The starting design is a 65-residue minibinder that lays two helices against methylated-DNA--[protein]-cysteine S-methyltransferase from Streptomyces.

Target sequence: MSRKKKAEPESVGLATQETAVGRMTLAVSDEALLYCGFAFPEEVRKQLSRVTPCCTEEEAGVSAPQQAQLAQVREQLADFLAGRRRDFALPMDLRLATPFCREVVLSLTDLIPYGHTLTYAQLAERLGRPGGARAVGVALGANPLCVVLPCHRVVGASGKLTGYAGGLAAKRLLLELEAGA

Starting binder: SIDVDAYNKAELERMLQEVWDYMERLRGQRAEVGNSSPARRRELKAAYRRALALATRTLMAINAR

Backbone model:
């Protein structure tokens, strides 16, 4: 949606990437990663339009700063999925997350180190949240930065895999990758 | 060596489960060895890496079907 009478809309670069865990959509501003996940580009475009006046560009038309952001994200994703990297050093903008979702997903790296897992109930307890495991699970399902913010490290009781935006095979692969390091 | 292009999606899904099961056994063997045999531990880690590579190729093939 355009707001022609005030300011030029922010430009957001939108791209796809084939990865070991599936086809992922990437969205970047000039300064930060906005989305990394499994929704189709059309849905990401809709999400962005609801939170900011923006003009999305297909990958061939992205700006030079956006090209640099995409290159950095792709390199770190590839290195992570190959087991060469355990963390991410990417500027992030969580505008697509509600305040509660932000709290949950930003806690993951500190609370659940690489190669470890927590249950939904354990994570909820660590966050001091009444409402418990179900609310945490909903928030994790809304993670705008999959893999980068490691929601795959949260599992059901007894270690059962109960959900993941990229599908359970993708979640299992991420967990096996981390367990073998 | 397994050629994932030779299989349909249902076969690939069964193969992926078998690879997951094998990797779990390798982790158990690594835990049992602990630090008592560095050579055996390295051997098990290498087998795990090869199995992970196969799981990765298999999953990519499933997703391409």
């Amino acid at each position: 949606m355009s707001r022609k009478k005030k300011a030029e809309p922010e430009s957001v670069g939108l791209a796809t990437q084939e990865t070991a865990v599936g086809r992922m959509t990437l969205a970047v501003s000039d300064e930060a990663l906005l989305y990394c996940g499994f929704a189709f580009p059309e849905e990401v475009r809709k999400q962005l339009s609801r939170v900011t006046p923006c003009c999305t560009e297909e990958e061939a038309g992205v700006s030079a700063p956006q090209q640099a952001q995409l290159a950095q994200v792709r390199e770190q994703l590839a290195d992570f999925l190959a087991g060469r990297r355990r963390d991410f050093a990417l500027p992030m903008d969580l505008r697509l997350a509600t305040p509660f979702c932000r709290e949950v997903v930003l806690s993951l790296t500190d609370l659940i180190p690489y190669g470890h897992t927590l249950t939904y109930a354990q994570l909820a307890e660590r966050l001091g949240r009444p409402g418990g495991a179900r609310a945490v699970g909903v928030a994790l399902g809304a993670n705008p930065l999959c893999v980068v913010l490691p929601c795959h490290r949260v599992v059901g009781a007894s270690g059962k895999l109960t959900g993941y935006a990229g599908g359970l095979a993708a979640k299992r692969l991420l967990l096996e990758l981390e367990a073998g390091a | 060596s397994i050629d994932v292009d030779a299989y349909n999606k249902a076969e690939l899904e069964r193969m992926l489960q078998e690879v997951w099961d094998y990797m779990e056994r390798l982790r158990g063997q690594r835990a049992e060895v602990g630090n008592s045999s560095p050579a055996r531990r390295r051997e098990l880690k290498a087998a795990y890496r090869r199995a992970l590579a196969l799981a990765t190729r298999t999953l990519m093939a499933i997703n391409a079907r």

From the binder's first helix, Trp20 rests against target Arg172, Leu173 and Glu176. Binder Met23 also touches that glutamate, while binder Arg27 forms a salt bridge with it, close to the like charge of target Arg172.

From the second helix, Tyr48 hydrogen-bonds to target Glu176 and leans on Gly180. Binder Leu52 meets target Glu176 and Leu177, binder Leu59 covers target Ala169 and Leu173, and binder Thr56 and Met60 reach Ala20 in a target loop.

All structures and binding changes here are computed predictions, not experimental observations. Each variant makes substitutions in the baseline, the best binder design so far.

## Variant 1

Q: What do Met15Ile, Glu24Gln and Tyr48His do together?

A: The variant ranks better and becomes the baseline. His48 keeps a hydrogen bond to target Glu176 and contact with Gly180, trading tyrosine's backbone bond for packing against the glutamate. Binder Gln24 grazes target Arg172, and position 15 stays out of steady contact. Elsewhere, binder Arg27 reaches target Ala179, and binder Arg30 bonds to the backbone of target Gly180. The smaller ring may let these neighbours settle in, though this variant alone cannot assign credit.

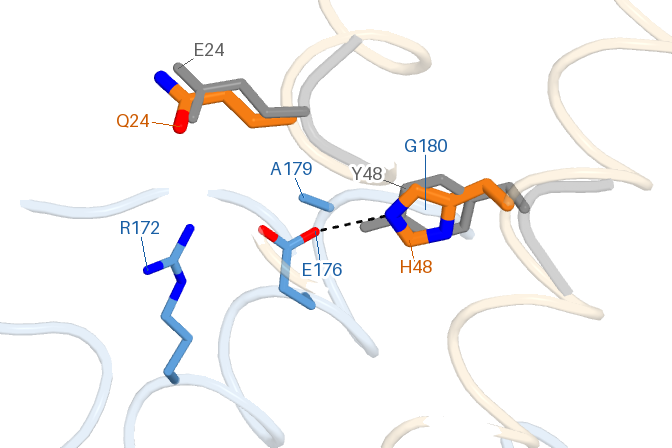
Tyr48His and Glu24Gln, with old side chains in gray, new ones in orange, and target Arg172, Glu176, Ala179 and Gly180 in blue. Throughout, dashed lines are the polar contacts of just the one model drawn; some don't hold up in repeat predictions, and the text doesn't count them.

## Variant 2

Q: How does combining Trp20Ile, Met23Asn and Leu52Tyr turn out?

A: It ranks far worse. Ile20 retains target Arg172 and Leu173 but loses Glu176, which binder Asn23 still touches. Tyr52 shifts to target Leu173 and Leu177 and bonds to the backbone of target Leu81, while binder Arg27 gains packing. Losing the aromatic face at 20 or adding bulk at 52 may outweigh those gains.

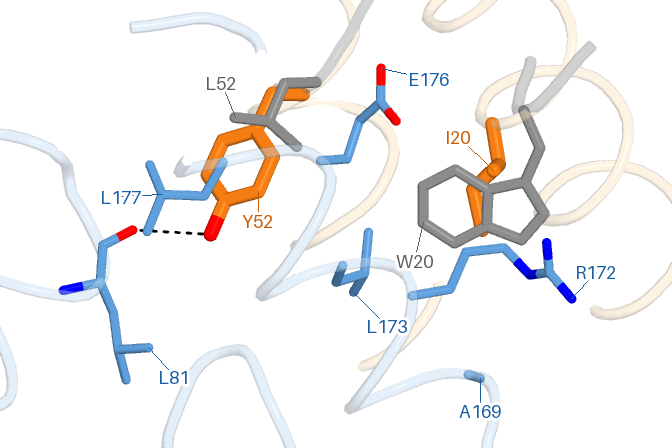
Trp20Ile and Leu52Tyr near target Leu81, Arg172, Leu173, Glu176 and Leu177.

## Variant 3

Q: What happens with Asn63Asp alone?

A: The design ranks worse. Both side chains only brush target Gly22, and binder Leu52 loses contact with target Glu176. The added negative charge may be unwelcome, but the contacts offer no clear explanation.

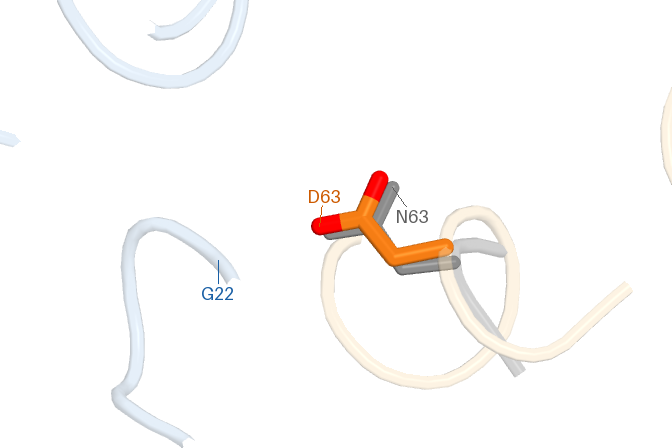
Asn63Asp beside target Gly22.

## Variant 4

Q: Where do Arg30Asn and Leu59Tyr leave the design?

A: It ranks worse than the baseline. Asn30 loses arginine's hydrogen bonds to the backbone of target Gly180 and Ala181, probably for lack of reach. Tyr59 keeps leucine's partners and adds target Val21, but binder Trp20 loses target Glu176. Either substitution could be responsible.

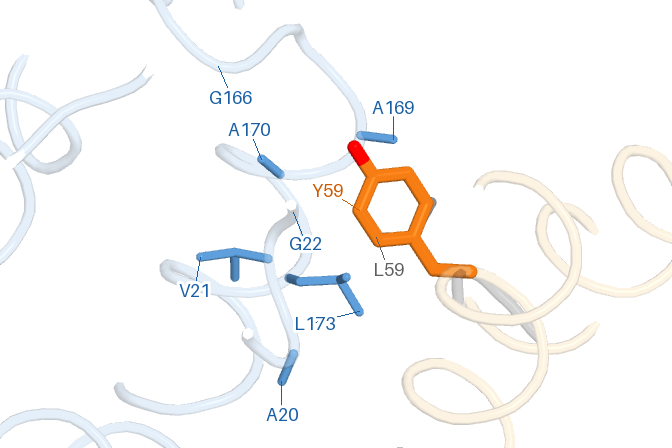
Leu59Tyr among target residues including Val21, Ala169 and Leu173.

## Variant 5

Q: What about Gln17Asp with Leu52Ala?

A: This pair ranks far worse, and the binder cannot be placed reliably on the target. Gln17 has no lasting contact in the baseline, whereas Leu52 sits against target Glu176 and Leu177. That makes the loss of leucine's hydrophobic bulk the likelier cause.

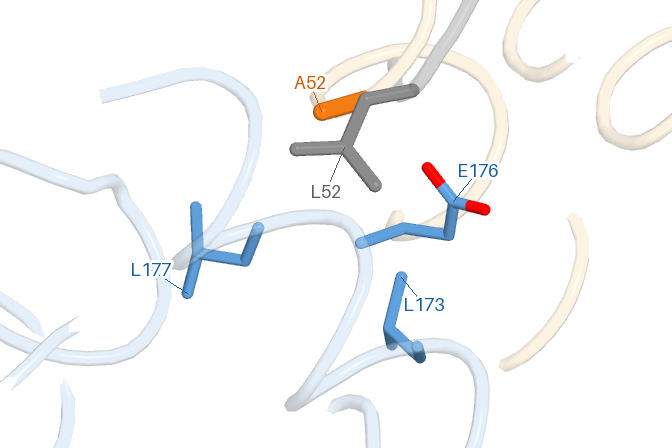
Leu52Ala facing target Leu173, Glu176 and Leu177.

## Variant 6

Q: How do Lys45Glu and His48Asn fare?

A: Together they rank far worse. Glu45 drops lysine's contact with target Ala181. Asn48 gives up the hydrogen bond to target Glu176 and merely skims Gly180. Binder Arg27 also loses target Ala179, and binder Arg30 its backbone bonds, suggesting that contacts around the target's chain end depend on one another.

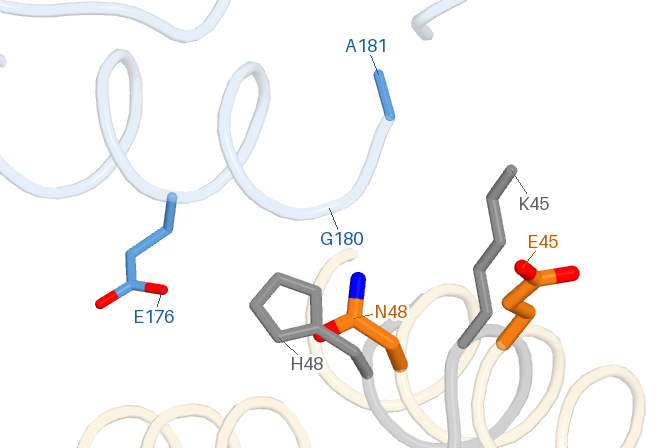
His48Asn and Lys45Glu with target Glu176, Gly180 and Ala181.

## Variant 7

Q: What follows from Leu52Phe and Leu59Asp?

A: The variant ranks far worse, with no dependable bound arrangement. In the baseline, Leu59 covers nonpolar target Ala169 and Leu173, where burying a carboxylate should be costly. Phenylalanine may also fit poorly beside target Leu177, but the effects cannot be separated.

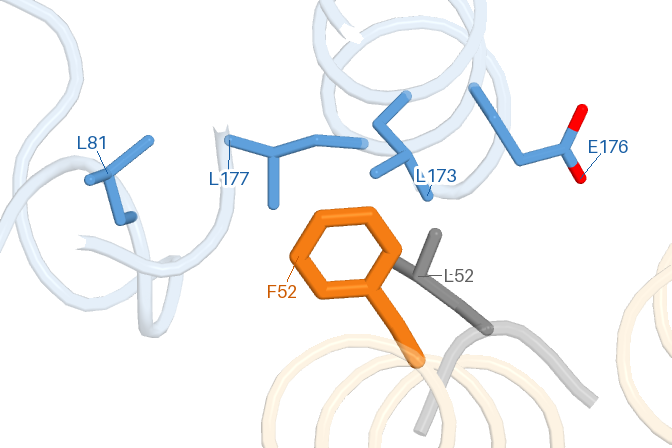
Leu52Phe near target Leu81, Leu173, Glu176 and Leu177.

## Variant 8

Q: What is the effect of His48Leu plus Asn63Leu?

A: The result ranks far worse, and its placement is uncertain. Leucine cannot supply histidine's hydrogen bond to target Glu176. That plausibly matters more than altering Asn63's faint contact with target Gly22, although both may contribute.

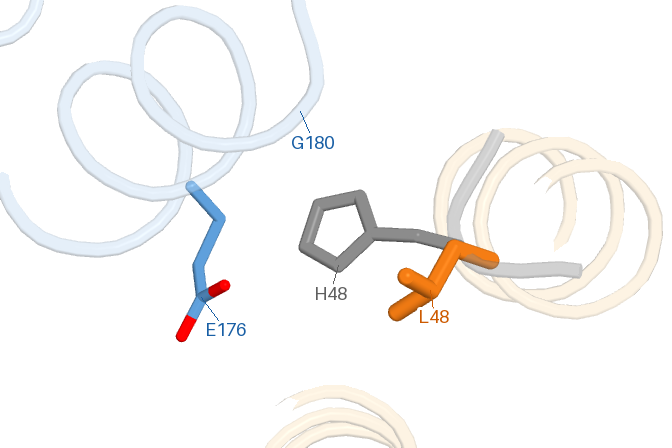
His48Leu beside target Glu176 and Gly180.

## Variant 9

Q: How does Thr56Ile with Asn63Gln compare?

A: It ranks worse. Ile56 keeps target Ala20 and adds Leu173, while Gln63 lightly brushes the target loop from Thr19 to Gly22. Binder Leu52 loses target Glu176. Touching more residues evidently need not help, and the cause remains unclear.

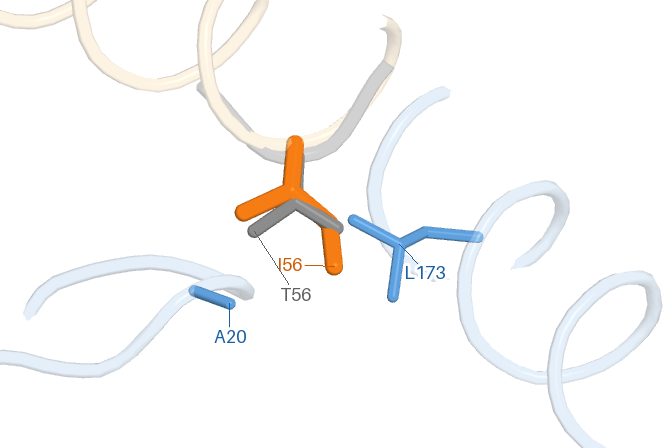
Thr56Ile with target Ala20 and Leu173.

## Variant 10

Q: And Thr56Val by itself?

A: It ranks about the same, so the baseline keeps threonine. Valine swaps a hydroxyl for a methyl, retaining target Ala20 and adding Leu173, which suggests the hydroxyl is dispensable. Binder Leu52 again loses target Glu176, so that loss alone is a poor explanation for variants 3 and 9.

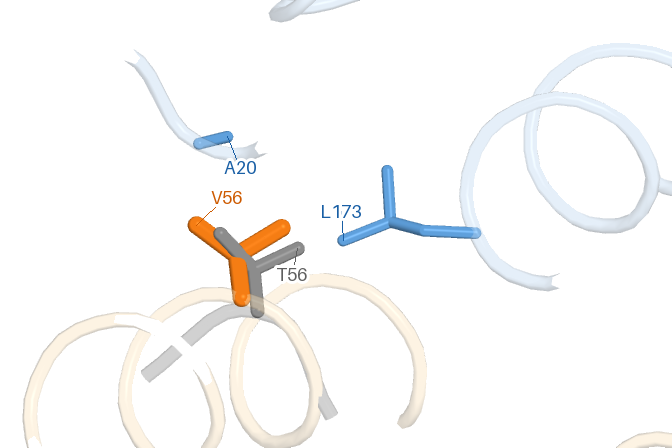
Thr56Val with target Ala20 and Leu173.

## Variant 11

Q: What comes of Arg30Lys, Leu52Val and Leu59Ala?

A: The trio ranks far worse and yields no trustworthy complex. Each substitution keeps its chemical class but shortens the side chain. The smaller residues at 52 and 59 may leave target Leu177 and Leu173 poorly covered, and lysine may not reproduce arginine's backbone bonds.

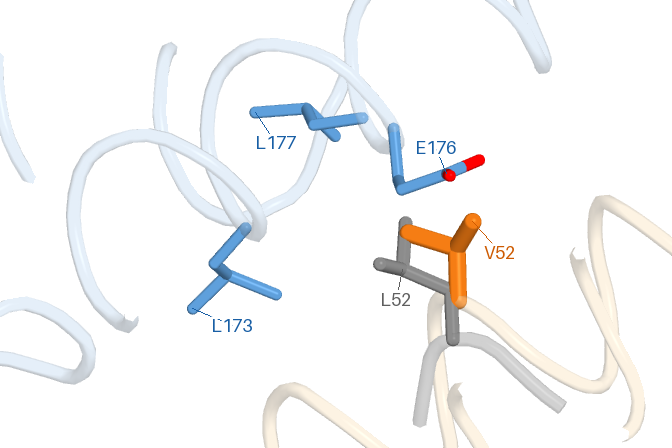
Leu52Val facing target Leu173, Glu176 and Leu177.

## Variant 12

Q: How does the design respond to Arg30Phe, Leu52Arg and Leu59Ile?

A: It ranks far worse, with too uncertain a fit to read new contacts. Phenylalanine lacks arginine's hydrogen-bond donors, Arg52 brings charge to a position facing target Leu177, and Ile59 changes the shape offered to target Leu173. Any of these could hurt.

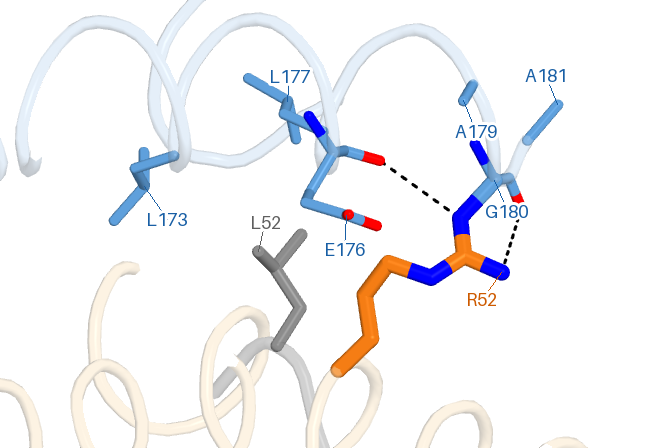
Leu52Arg among target residues including Leu173, Glu176, Leu177 and Gly180.

## Variant 13

Q: What if His48Tyr restores the starting residue?

A: The reversal ranks worse. Tyrosine again hydrogen-bonds to target Glu176, including its backbone, and touches Gly180, but lacks histidine's packing against the glutamate. This isolates a preference for histidine, perhaps because close fit matters more here than the backbone bond.

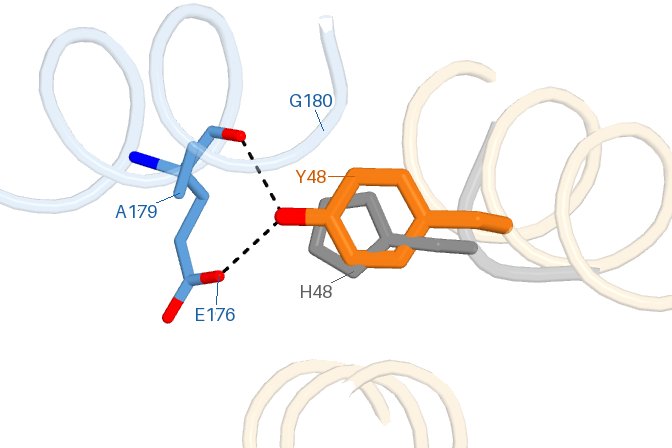
His48Tyr beside target Glu176, Ala179 and Gly180.

## Variant 14

Q: What do Ile2Leu and Gln17Asp bring?

A: The pair ranks better, and both enter the baseline. Neither position, 2 in a loop or 17 in the first helix, makes steady target contact before or after, so contacts do not explain the gain. Longer-range attraction between binder Asp17 and target Arg172 is one untested possibility. The result also strengthens the suspicion against Leu52Ala in variant 5.

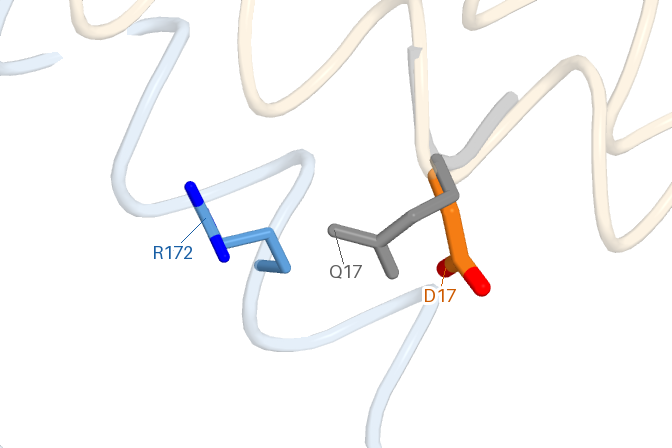
Gln17Asp shown with target Arg172.

## Variant 15

Q: Where does Trp20Asp with Lys45Asn land?

A: It ranks far worse. Asp20 forms a salt bridge with target Arg172 but abandons Ala169, Leu173 and Glu176, all touched by tryptophan in this baseline. Asn45 loses target Ala181. Binder Arg27's packing moves from target Ala179 to Glu176, and binder Arg30's backbone bonding from target Gly180 and Ala181 to Ala179. The new charge pair apparently cannot repay these losses.

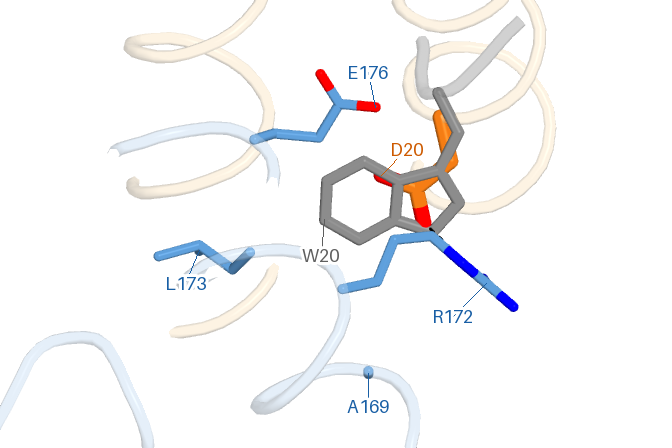
Trp20Asp with target Ala169, Arg172, Leu173 and Glu176.

## Variant 16

Q: What does Trp20Phe do alone?

A: This variant ranks better and takes over as the baseline. Phe20 gives up target Glu176 but keeps Ala169, Arg172 and Leu173. Target Arg172 now forms a salt bridge with binder Asp21 and a hydrogen bond with binder Gln24. The smaller ring seems to preserve hydrophobic cover while letting those polar partners meet.

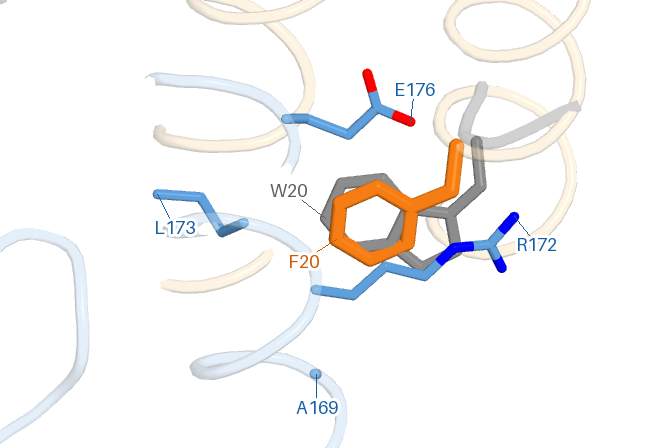
Trp20Phe with target Ala169, Arg172, Leu173 and Glu176.

## What this target wants

Variant 16 is the best overall and ranks far better than the start. It carries Ile2Leu, Met15Ile, Gln17Asp, Trp20Phe, Glu24Gln and Tyr48His, and its interface is predicted with confidence.

Final binder: SLDVDAYNKAELERILDEVFDYMQRLRGQRAEVGNSSPARRRELKAAHRRALALATRTLMAINAR

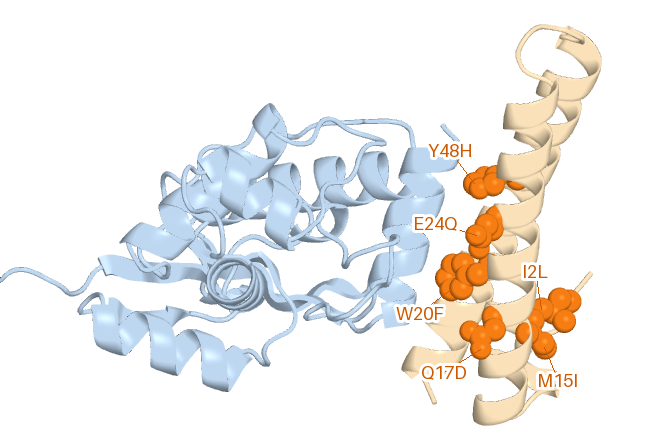
The final complex, with the target pale blue, the binder pale orange and side chains that differ from the start as orange spheres.

The predictions favor well-fitted hydrophobic cover over target Ala169, Leu173 and Leu177, supplied by phenylalanine at binder position 20 and leucines at 52 and 59. Every variant replacing either leucine ranks worse or far worse, though always alongside other substitutions. Binder Thr56 and Met60 cover target Ala20, with valine about as good at 56.

Around that core, they favor polar partners. Binder Asp21 and Gln24 engage target Arg172. Binder His48 and Arg27 hold target Glu176, with binder Met23 alongside, and the binder's long Arg30 reaches the backbone of target Gly180 and Ala181.

They disfavor tyrosine at binder position 48 and aspartate at 63. Combined variants also argue against shrinking, enlarging or charging the core leucines, removing the aromatic ring at 20, giving up the hydrogen bonds at 30 and 48, or losing binder Lys45's reach toward the end of the target chain.